# Substitutions in a minibinder against a Paenibacillus acyl carrier protein

The target is an acyl carrier protein from Paenibacillus, a member of a family that ferries acyl chains between biosynthetic enzymes.

Target sequence: MTDNLKDTITKMIAQCLQVTNIKVIDVQDNLNDLGICSIKVIRLIVLLEEHFDITFNDEELLVENFNTLSNILNIIQLKLNEFDYEQ

The starting design is an 88-residue minibinder: NSSELEEERIEKAAAIIEAAYKSGGEGEYIFKPFVNAARVGQKELKFKSNEELLKFLAEVVSILEEEGKEITEESVLEAAREAVKKLQ

In silico complex, binder last:
């Protein structure tokens, strides 16, 4: 379940880094150290929202929610559970 | 000359975005007005690169400057819609 989601988000991170040689990201690696910061995190946010058809709330736009793959997985799973609950 | 002005606008926008992000740590927020602008631009323009998003945000900032407006949630959304029209 999370493996498919993890692979999808890893591809989106690689897209924002504009690199092709990142296939695996450790879930605890600091994405800022990999180069996801500033404009790239903003782009990652809107790509995530578009792909998953979600909108992050103001309270969810914390730097820490997007600074590791683990934290991104957590917030995306939370948002998808909101969507499923409403259906 | 107009190319130099565009580069200056892009550099200004990049500096604002980076300053907002670099002040972010635990409990720090990502600068919402630029996220809101990026939402508008991504929906309509489907940015193909980080540079396209940066140019879009620079256009948003430029529009607000020309209109004498501050960067707020409301003004940014209006400027983002205008920037979409210019860049389509």
């Amino acid at each position: 379940m999370t493996d498919n989601l993890k692979d999808t988000i890893t591809k989106m991170i690689a897209q924002c880094l504009q690199v092709t040689n990142i296939k695996v990201i450790d879930v605890q690696d600091n994405l800022n150290d990999l180069g996801i910061c500033s404009i790239k995190v903003i782009r990652l946010i809107v790509l995530l929202e578009e792909h998953f058809d979600i909108t992050f709330n103001d309270e969810e736009l914390l730097v820490e929610n997007f600074n590791t793959l683990s934290n991104i997985l957590n917030i995306i799973q939370l948002k998808l559970n909101e969507f499923d609950y409403e259906q | 000359n107009s190319s130099e002005l565009e580069e200056e606008r892009i550099e200004k926008a990049a500096a604002i975005i980076e300053a907002a992000y670099k002040s972010g740590g635990e409990g720090e927020y990502i600068f919402k007005p630029f996220v809101n602008a990026a939402r508008v631009g991504q929906k309509e323009l489907k940015f193909k690169s980080n540079e396209e998003l940066l140019k879009f945000l620079a256009e948003v900032v430029s529009i607000l400057e020309e209109e004498g407006k501050e960067i707020t949630e409301e003004s940014v959304l209006e400027a983002a819609r205008e920037a979409v029209k210019k860049l389509q």

The site follows the target's helix from I39 to E50. It also takes in C16, Q18, C37 and S38 at one end, and the stretch from T55 to F66, which mixes acidic and hydrophobic side chains.

All structures and binding effects described here are computed, not measured. Each candidate is built on and compared with the template, the best design up to that point.

## Candidate 1: Y21E and F47D

For the variant with Y21E and F47D, the predicted strength of binding shrinks. Y21, in the binder's first helix, hydrogen-bonds to target N32 and lies against C37, S38, V41 and V63, whereas glutamate only grazes S38. Binder loop position 47 also loses its backbone hydrogen bond to target R43. Stripping an aromatic ring from a partly hydrophobic patch is a plausible cost, though neither substitution is tested alone.

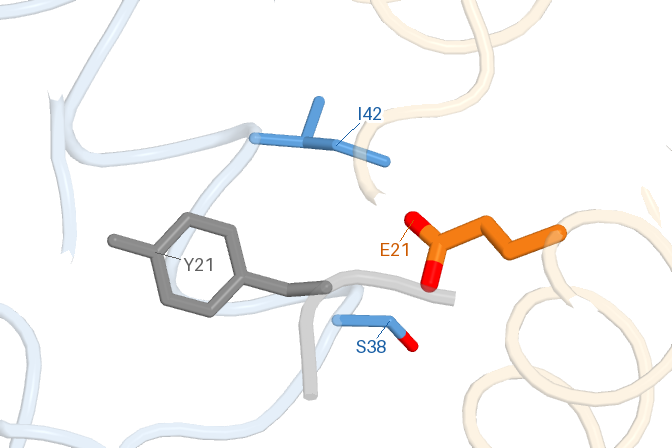
Y21E near target S38 and I42, with the old binder overlaid on the new pose (old side chain gray, new orange, target residues blue). Each close-up shows one of several predicted models, with close polar atoms joined by dashes; the discussion ignores those that don't recur across predictions.

## Candidate 2: N36Y and E73K

With N36Y and E73K, the prediction is enhanced binding. Neither original residue touches the target consistently. Y36, in the binder's second helix, now hydrogen-bonds to target D58 and rests on L61, while loop residue K73 brushes D58. Both suit an acidic spot beside a leucine, so the credit stays with the pair. This candidate becomes the template.

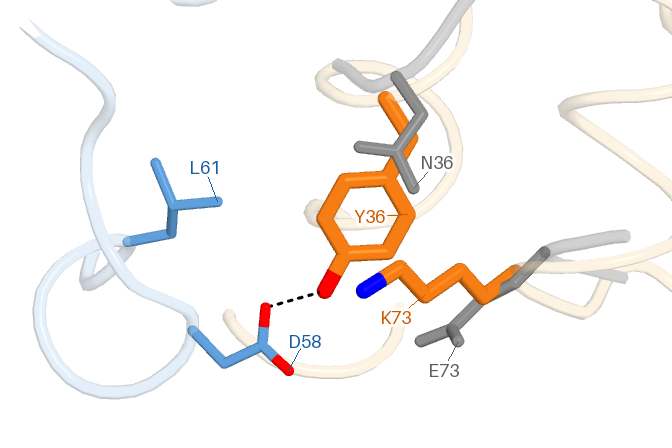
N36Y and E73K with target D58 and L61.

## Candidate 3: K32I

K32I yields a binder predicted to grip the target more firmly than the template. The lysine, in the second helix, hydrogen-bonds to the backbone of target D58 and touches L61. Isoleucine gives up that bond but packs against both residues, and binder E28 regains a backbone hydrogen bond to target V63. A compact hydrophobic side chain probably fits here better than a flexible charged one. K32I joins N36Y and E73K in the template.

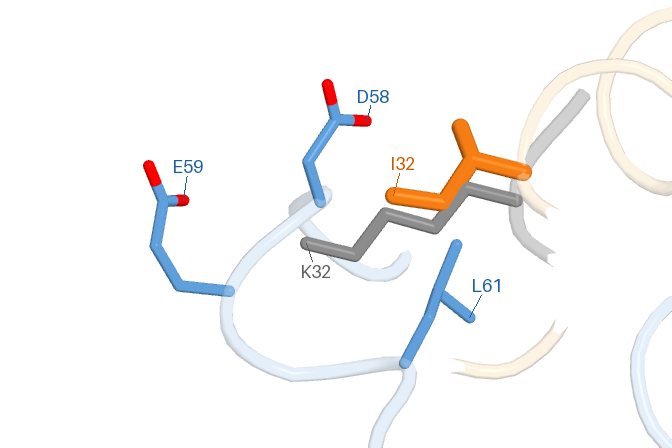
K32I with target D58, E59 and L61.

## Candidate 4: F34Y

If the binder undergoes F34Y, its complex is expected to form less readily. Either ring, in the second helix, sits against target I42, so the contacts do not explain the loss. The added hydroxyl may be poorly accommodated in hydrophobic surroundings. The template keeps F34.

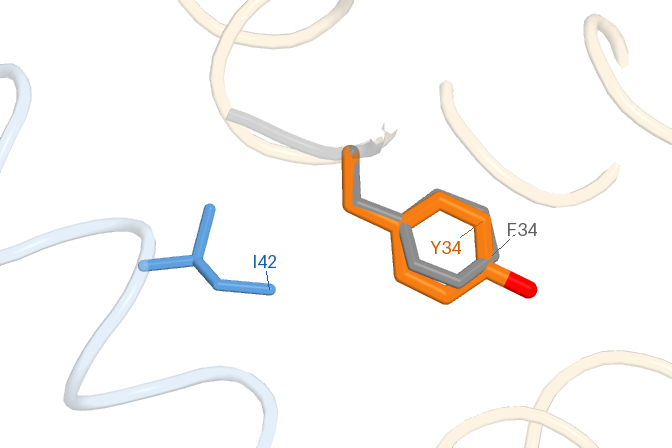
F34Y with target I42.

## Candidate 5: E28R

E28R leaves the predicted hold on the target about as it was. This binder loop position loses its backbone hydrogen bond to target V63, while binder F31 gains packing on target I42 and I45. The shifts may offset each other, and the charge reversal is not adopted.

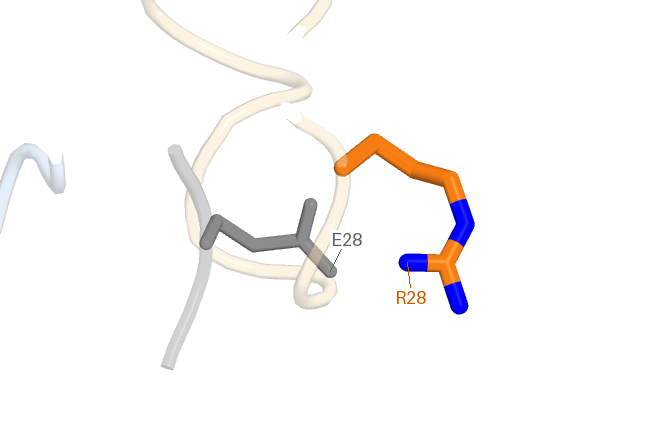
E28R, with the old binder overlaid on the new pose and no target residue close enough to draw.

## Candidate 6: A14L and F31W

With A14L and F31W, computed binding strength falls. Neither original residue has a steady target contact. L14, in the first helix, skims target S38, while loop residue W31 reaches V41, I42, I45, V63 and the L61 backbone. However, binder I17, E28 and Y29 lose contacts, so the added bulk may displace existing packing.

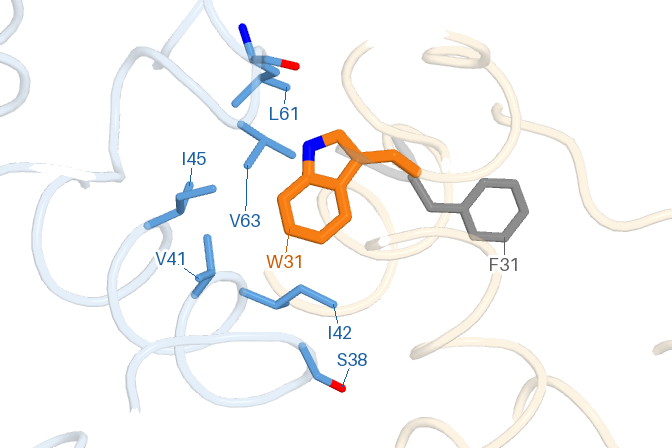
F31W with target S38, V41, I42, I45, L61 and V63.

## Candidate 7: G27L and Y29F

The prediction for G27L with Y29F is sharply reduced binding. In the template's loop, G27 makes a backbone hydrogen bond to target E64, and Y29 lies on E59 and L62. The variant cannot be placed reliably, so its contacts are unknown. The loop may need glycine's backbone freedom, but the lost tyrosine hydroxyl could also matter.

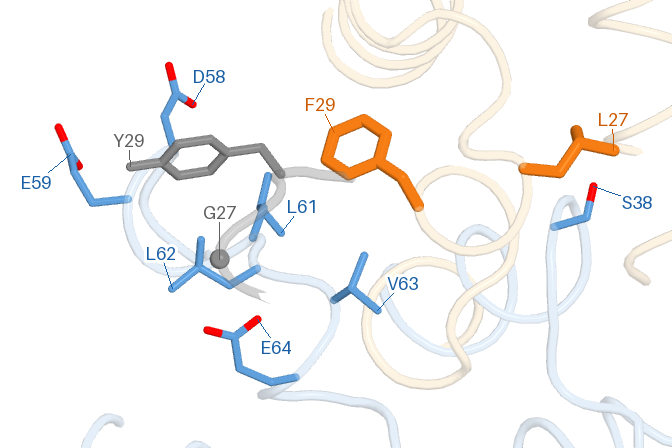
G27L and Y29F overlaid on the earlier pose, near target E59, L62, V63 and E64.

## Candidate 8: Q42S and L54E

Q42S with L54E yields a binder modelled to grip far less firmly. Serine, in the second helix, keeps the hydrogen bond to target E50 but loses glutamine's packing on V46 and E50. E54, in the third helix, forms a salt bridge with target K40, yet puts a charge against hydrophobic I39. Binder I30 also loses target L61 and L62. The new bridge apparently cannot make up for these changes.

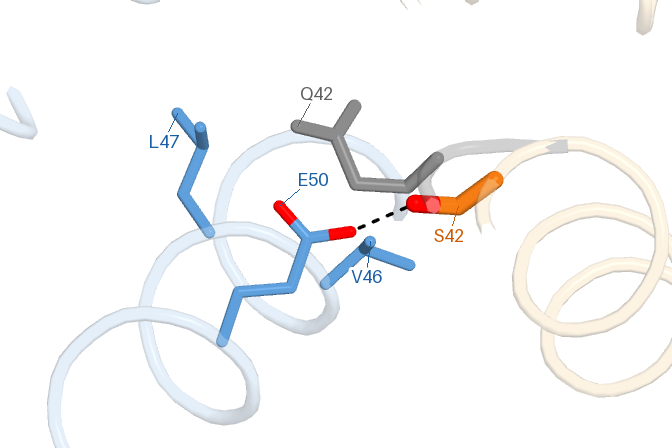
Q42S with target V46, L47 and E50.

## Candidate 9: P33A

If the binder undergoes P33A, the complex is predicted to form about as readily. Neither residue at this second-helix position engages the target steadily. Binder F31 gains packing while E28 and Y29 lose contacts, an apparently even trade. The template keeps proline.

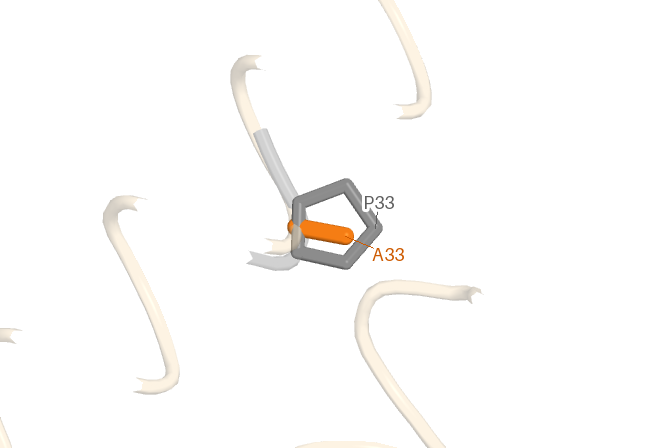
P33A, with no target residue close enough to draw.

## Candidate 10: G25I and N50I

G25I with N50I leaves the predicted hold looser. Binder loop position 25 only skirts target V63 either way. N50, in the third helix, hydrogen-bonds to target R43, Q18 and the C16 backbone. Isoleucine trades these bonds for packing on I39, K40 and R43, probably a poor exchange, although replacing the glycine may contribute.

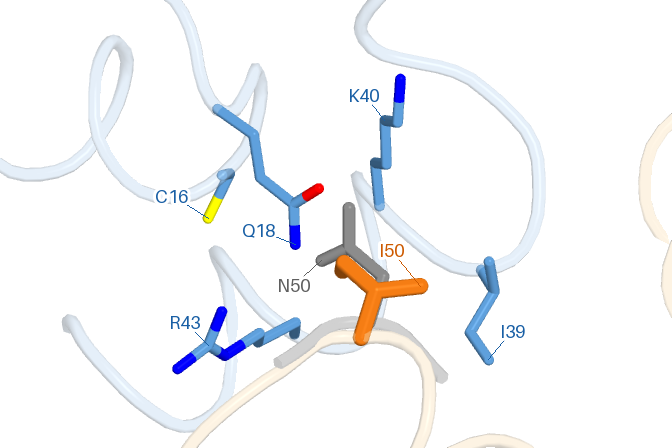
N50I with target C16, Q18, I39, K40 and R43.

## Candidate 11: I32K and N50M

For I32K with N50M, predicted binding strength drops steeply. K32 still touches target D58 and L61, but it undoes a favorable substitution, and the salt bridge from binder K73 to target D58 disappears. M50 lies against target C16, I39, K40 and R43 without asparagine's hydrogen bonds. Both substitutions likely contribute.

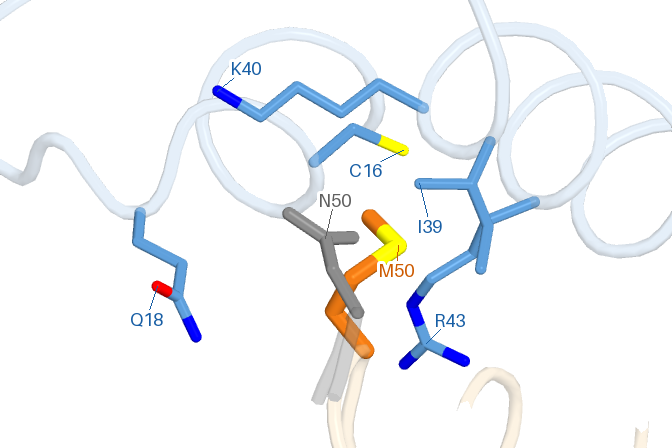
N50M with target C16, Q18, I39, K40 and R43.

## Candidate 12: Q42F

Q42F is predicted to reduce binding. Phenylalanine keeps the packing on target V46 and E50 and adds L47, but cannot hydrogen-bond to E50. Together with the serine variant, this suggests that the position benefits from both reach and a polar tip.

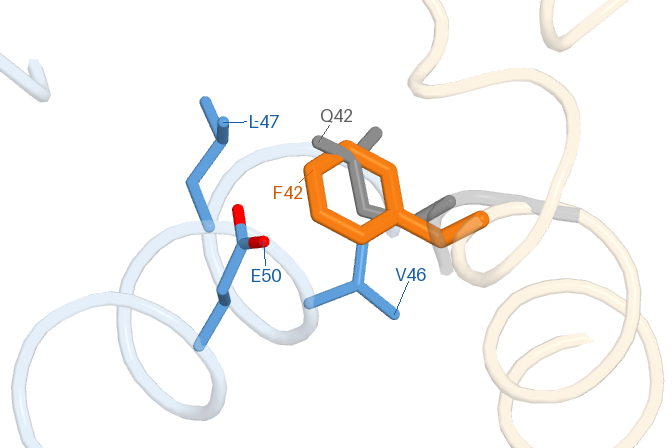
Q42F with target V46, L47 and E50.

## Candidate 13: L53F and K73R

L53F with K73R yields a much weaker predicted grip. In the template, third-helix L53 nestles against target I39, I42 and R43, and K73 pairs with target D58. No trustworthy arrangement emerges for the variant. Since arginine keeps the charge, crowding by phenylalanine is the likelier cause, though it is not isolated.

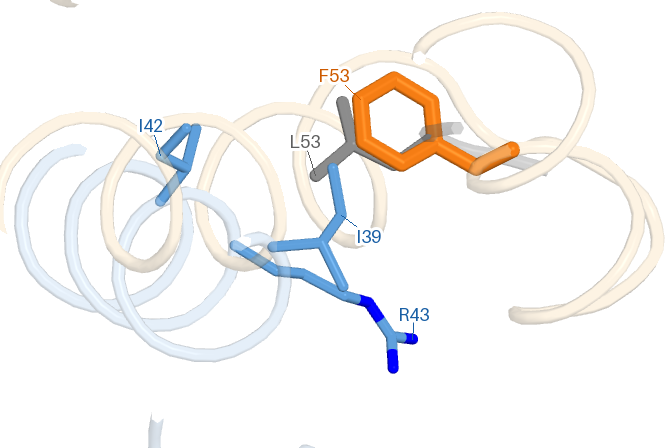
L53F overlaid on the earlier pose, with target I39, I42 and R43.

## Candidate 14: N50Y and L54A

If the binder undergoes N50Y and L54A, the complex is expected to form less readily. Y50 packs against target Q18, I39 and K40 but again loses asparagine's hydrogen bonds. A54 still touches target I39, with less hydrophobic surface to offer. Binder Y21 also slips off target C37, S38 and V41, suggesting a wider disturbance.

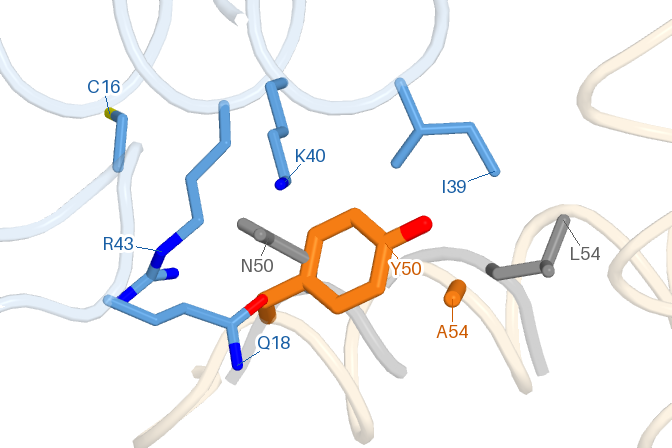
N50Y and L54A with target C16, Q18, I39, K40 and R43.

## Candidate 15: E18Y and K48W

E18Y with K48W leaves the predicted hold far looser. Both binder positions are peripheral: first-helix E18 grazes target S38, and loop residue K48 grazes target R43. The variant has no dependable binding geometry, and those light contacts do not explain so large a loss.

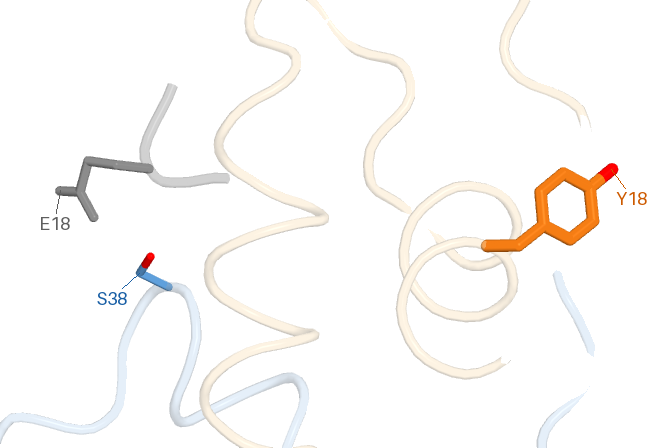
E18Y overlaid on the earlier pose, with target S38.

## Candidate 16: E28K and R39Y

For E28K with R39Y, computed binding strength declines. R39, in the binder's second helix, forms a salt bridge with target E49 and a hydrogen bond to the F56 backbone. Tyrosine merely rests on E49 and T55. K28 loses the backbone bond to target V63, but E28R does so at no evident cost, which points toward position 39.

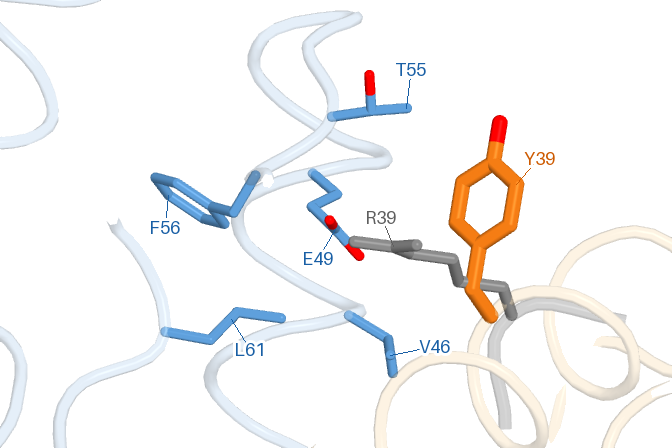
R39Y with target V46, E49, T55, F56 and L61.

## Candidate 17: R39H

The prediction for R39H is reduced binding. Histidine hydrogen-bonds to target E49 and touches T55, but loses both the salt bridge and the bond to the F56 backbone. Tested alone, it supports the inference that arginine's length and charge matter here.

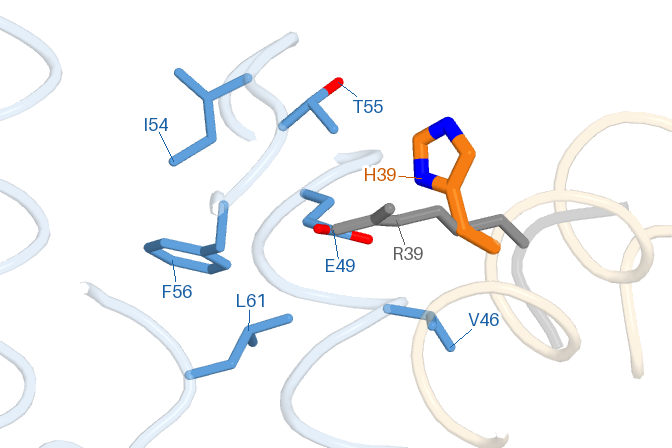
R39H with target V46, E49, T55 and F56.

## Candidate 18: I17H and V35W

I17H with V35W yields a binder expected to grip far less firmly. In the first helix, I17 covers target S38 and I39, while histidine makes no lasting contact. In the second, W35 adds target E49 and F56 to valine's I45 and L61, but the K73 bridge to target D58 is lost. Lost hydrophobic cover and crowding could each be responsible.

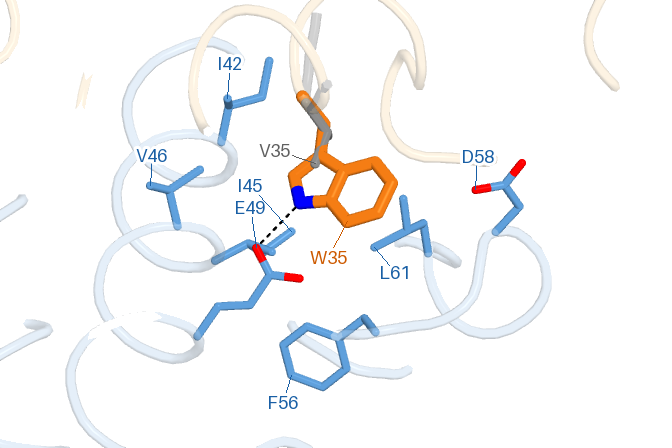
V35W with target I45, E49, F56 and L61.

## Candidate 19: I32D and L54F

If the binder undergoes I32D and L54F, the complex is predicted to form much less readily. D32 loses isoleucine's packing on target D58 and L61, and may be repelled by D58. F54 still meets target I39, but binder I17, Y21 and I30 all lose contacts. The two effects cannot be separated.

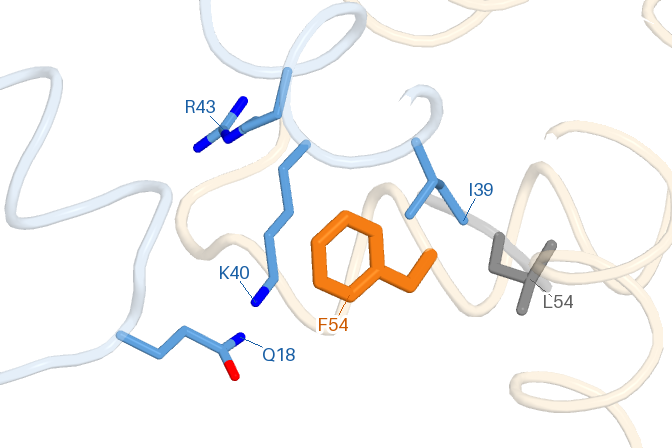
L54F with target Q18, I39, K40 and R43.

## The resulting design and what the target wants

Candidate 3 is the best overall. It carries K32I, N36Y and E73K, has a confidently modelled interface and is predicted to bind better than the start.

Final sequence: NSSELEEERIEKAAAIIEAAYKSGGEGEYIFIPFVYAARVGQKELKFKSNEELLKFLAEVVSILEEEGKEITKESVLEAAREAVKKLQ

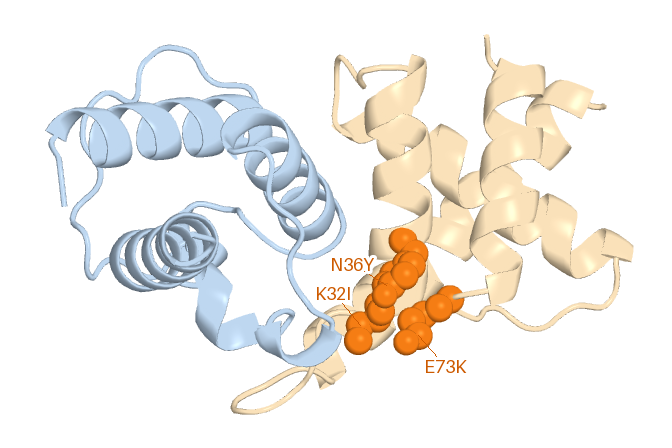
The final complex, with the target pale blue, the binder pale orange and side chains that differ from the start as orange spheres.

The predictions favor a closely fitted hydrophobic center. Binder I17, L53 and L54 cover target I39, while Y21 covers V41, F34 meets I42, and I30 and V35 lie on I45 and L61. Around target D58 and L61, they favor isoleucine at binder position 32, along with the pairing of Y36 and K73.

At the rim, they favor polar side chains that reach their partners: binder R39 for target E49 and the F56 backbone, Q42 for E50, and N50 for C16, Q18 and R43. Evidence for positions 32, 34, 39 and 42 includes single substitutions, whereas most other preferences are inferred from pairs. E28R and P33A appear tolerated.

The predictions argue against trading rim hydrogen bonds for hydrophobic bulk, putting acids on hydrophobic patches, or enlarging side chains that already fit. Replacing the loop glycines also warrants caution. On this target, a side chain that touches more residues often accompanies weaker predicted binding.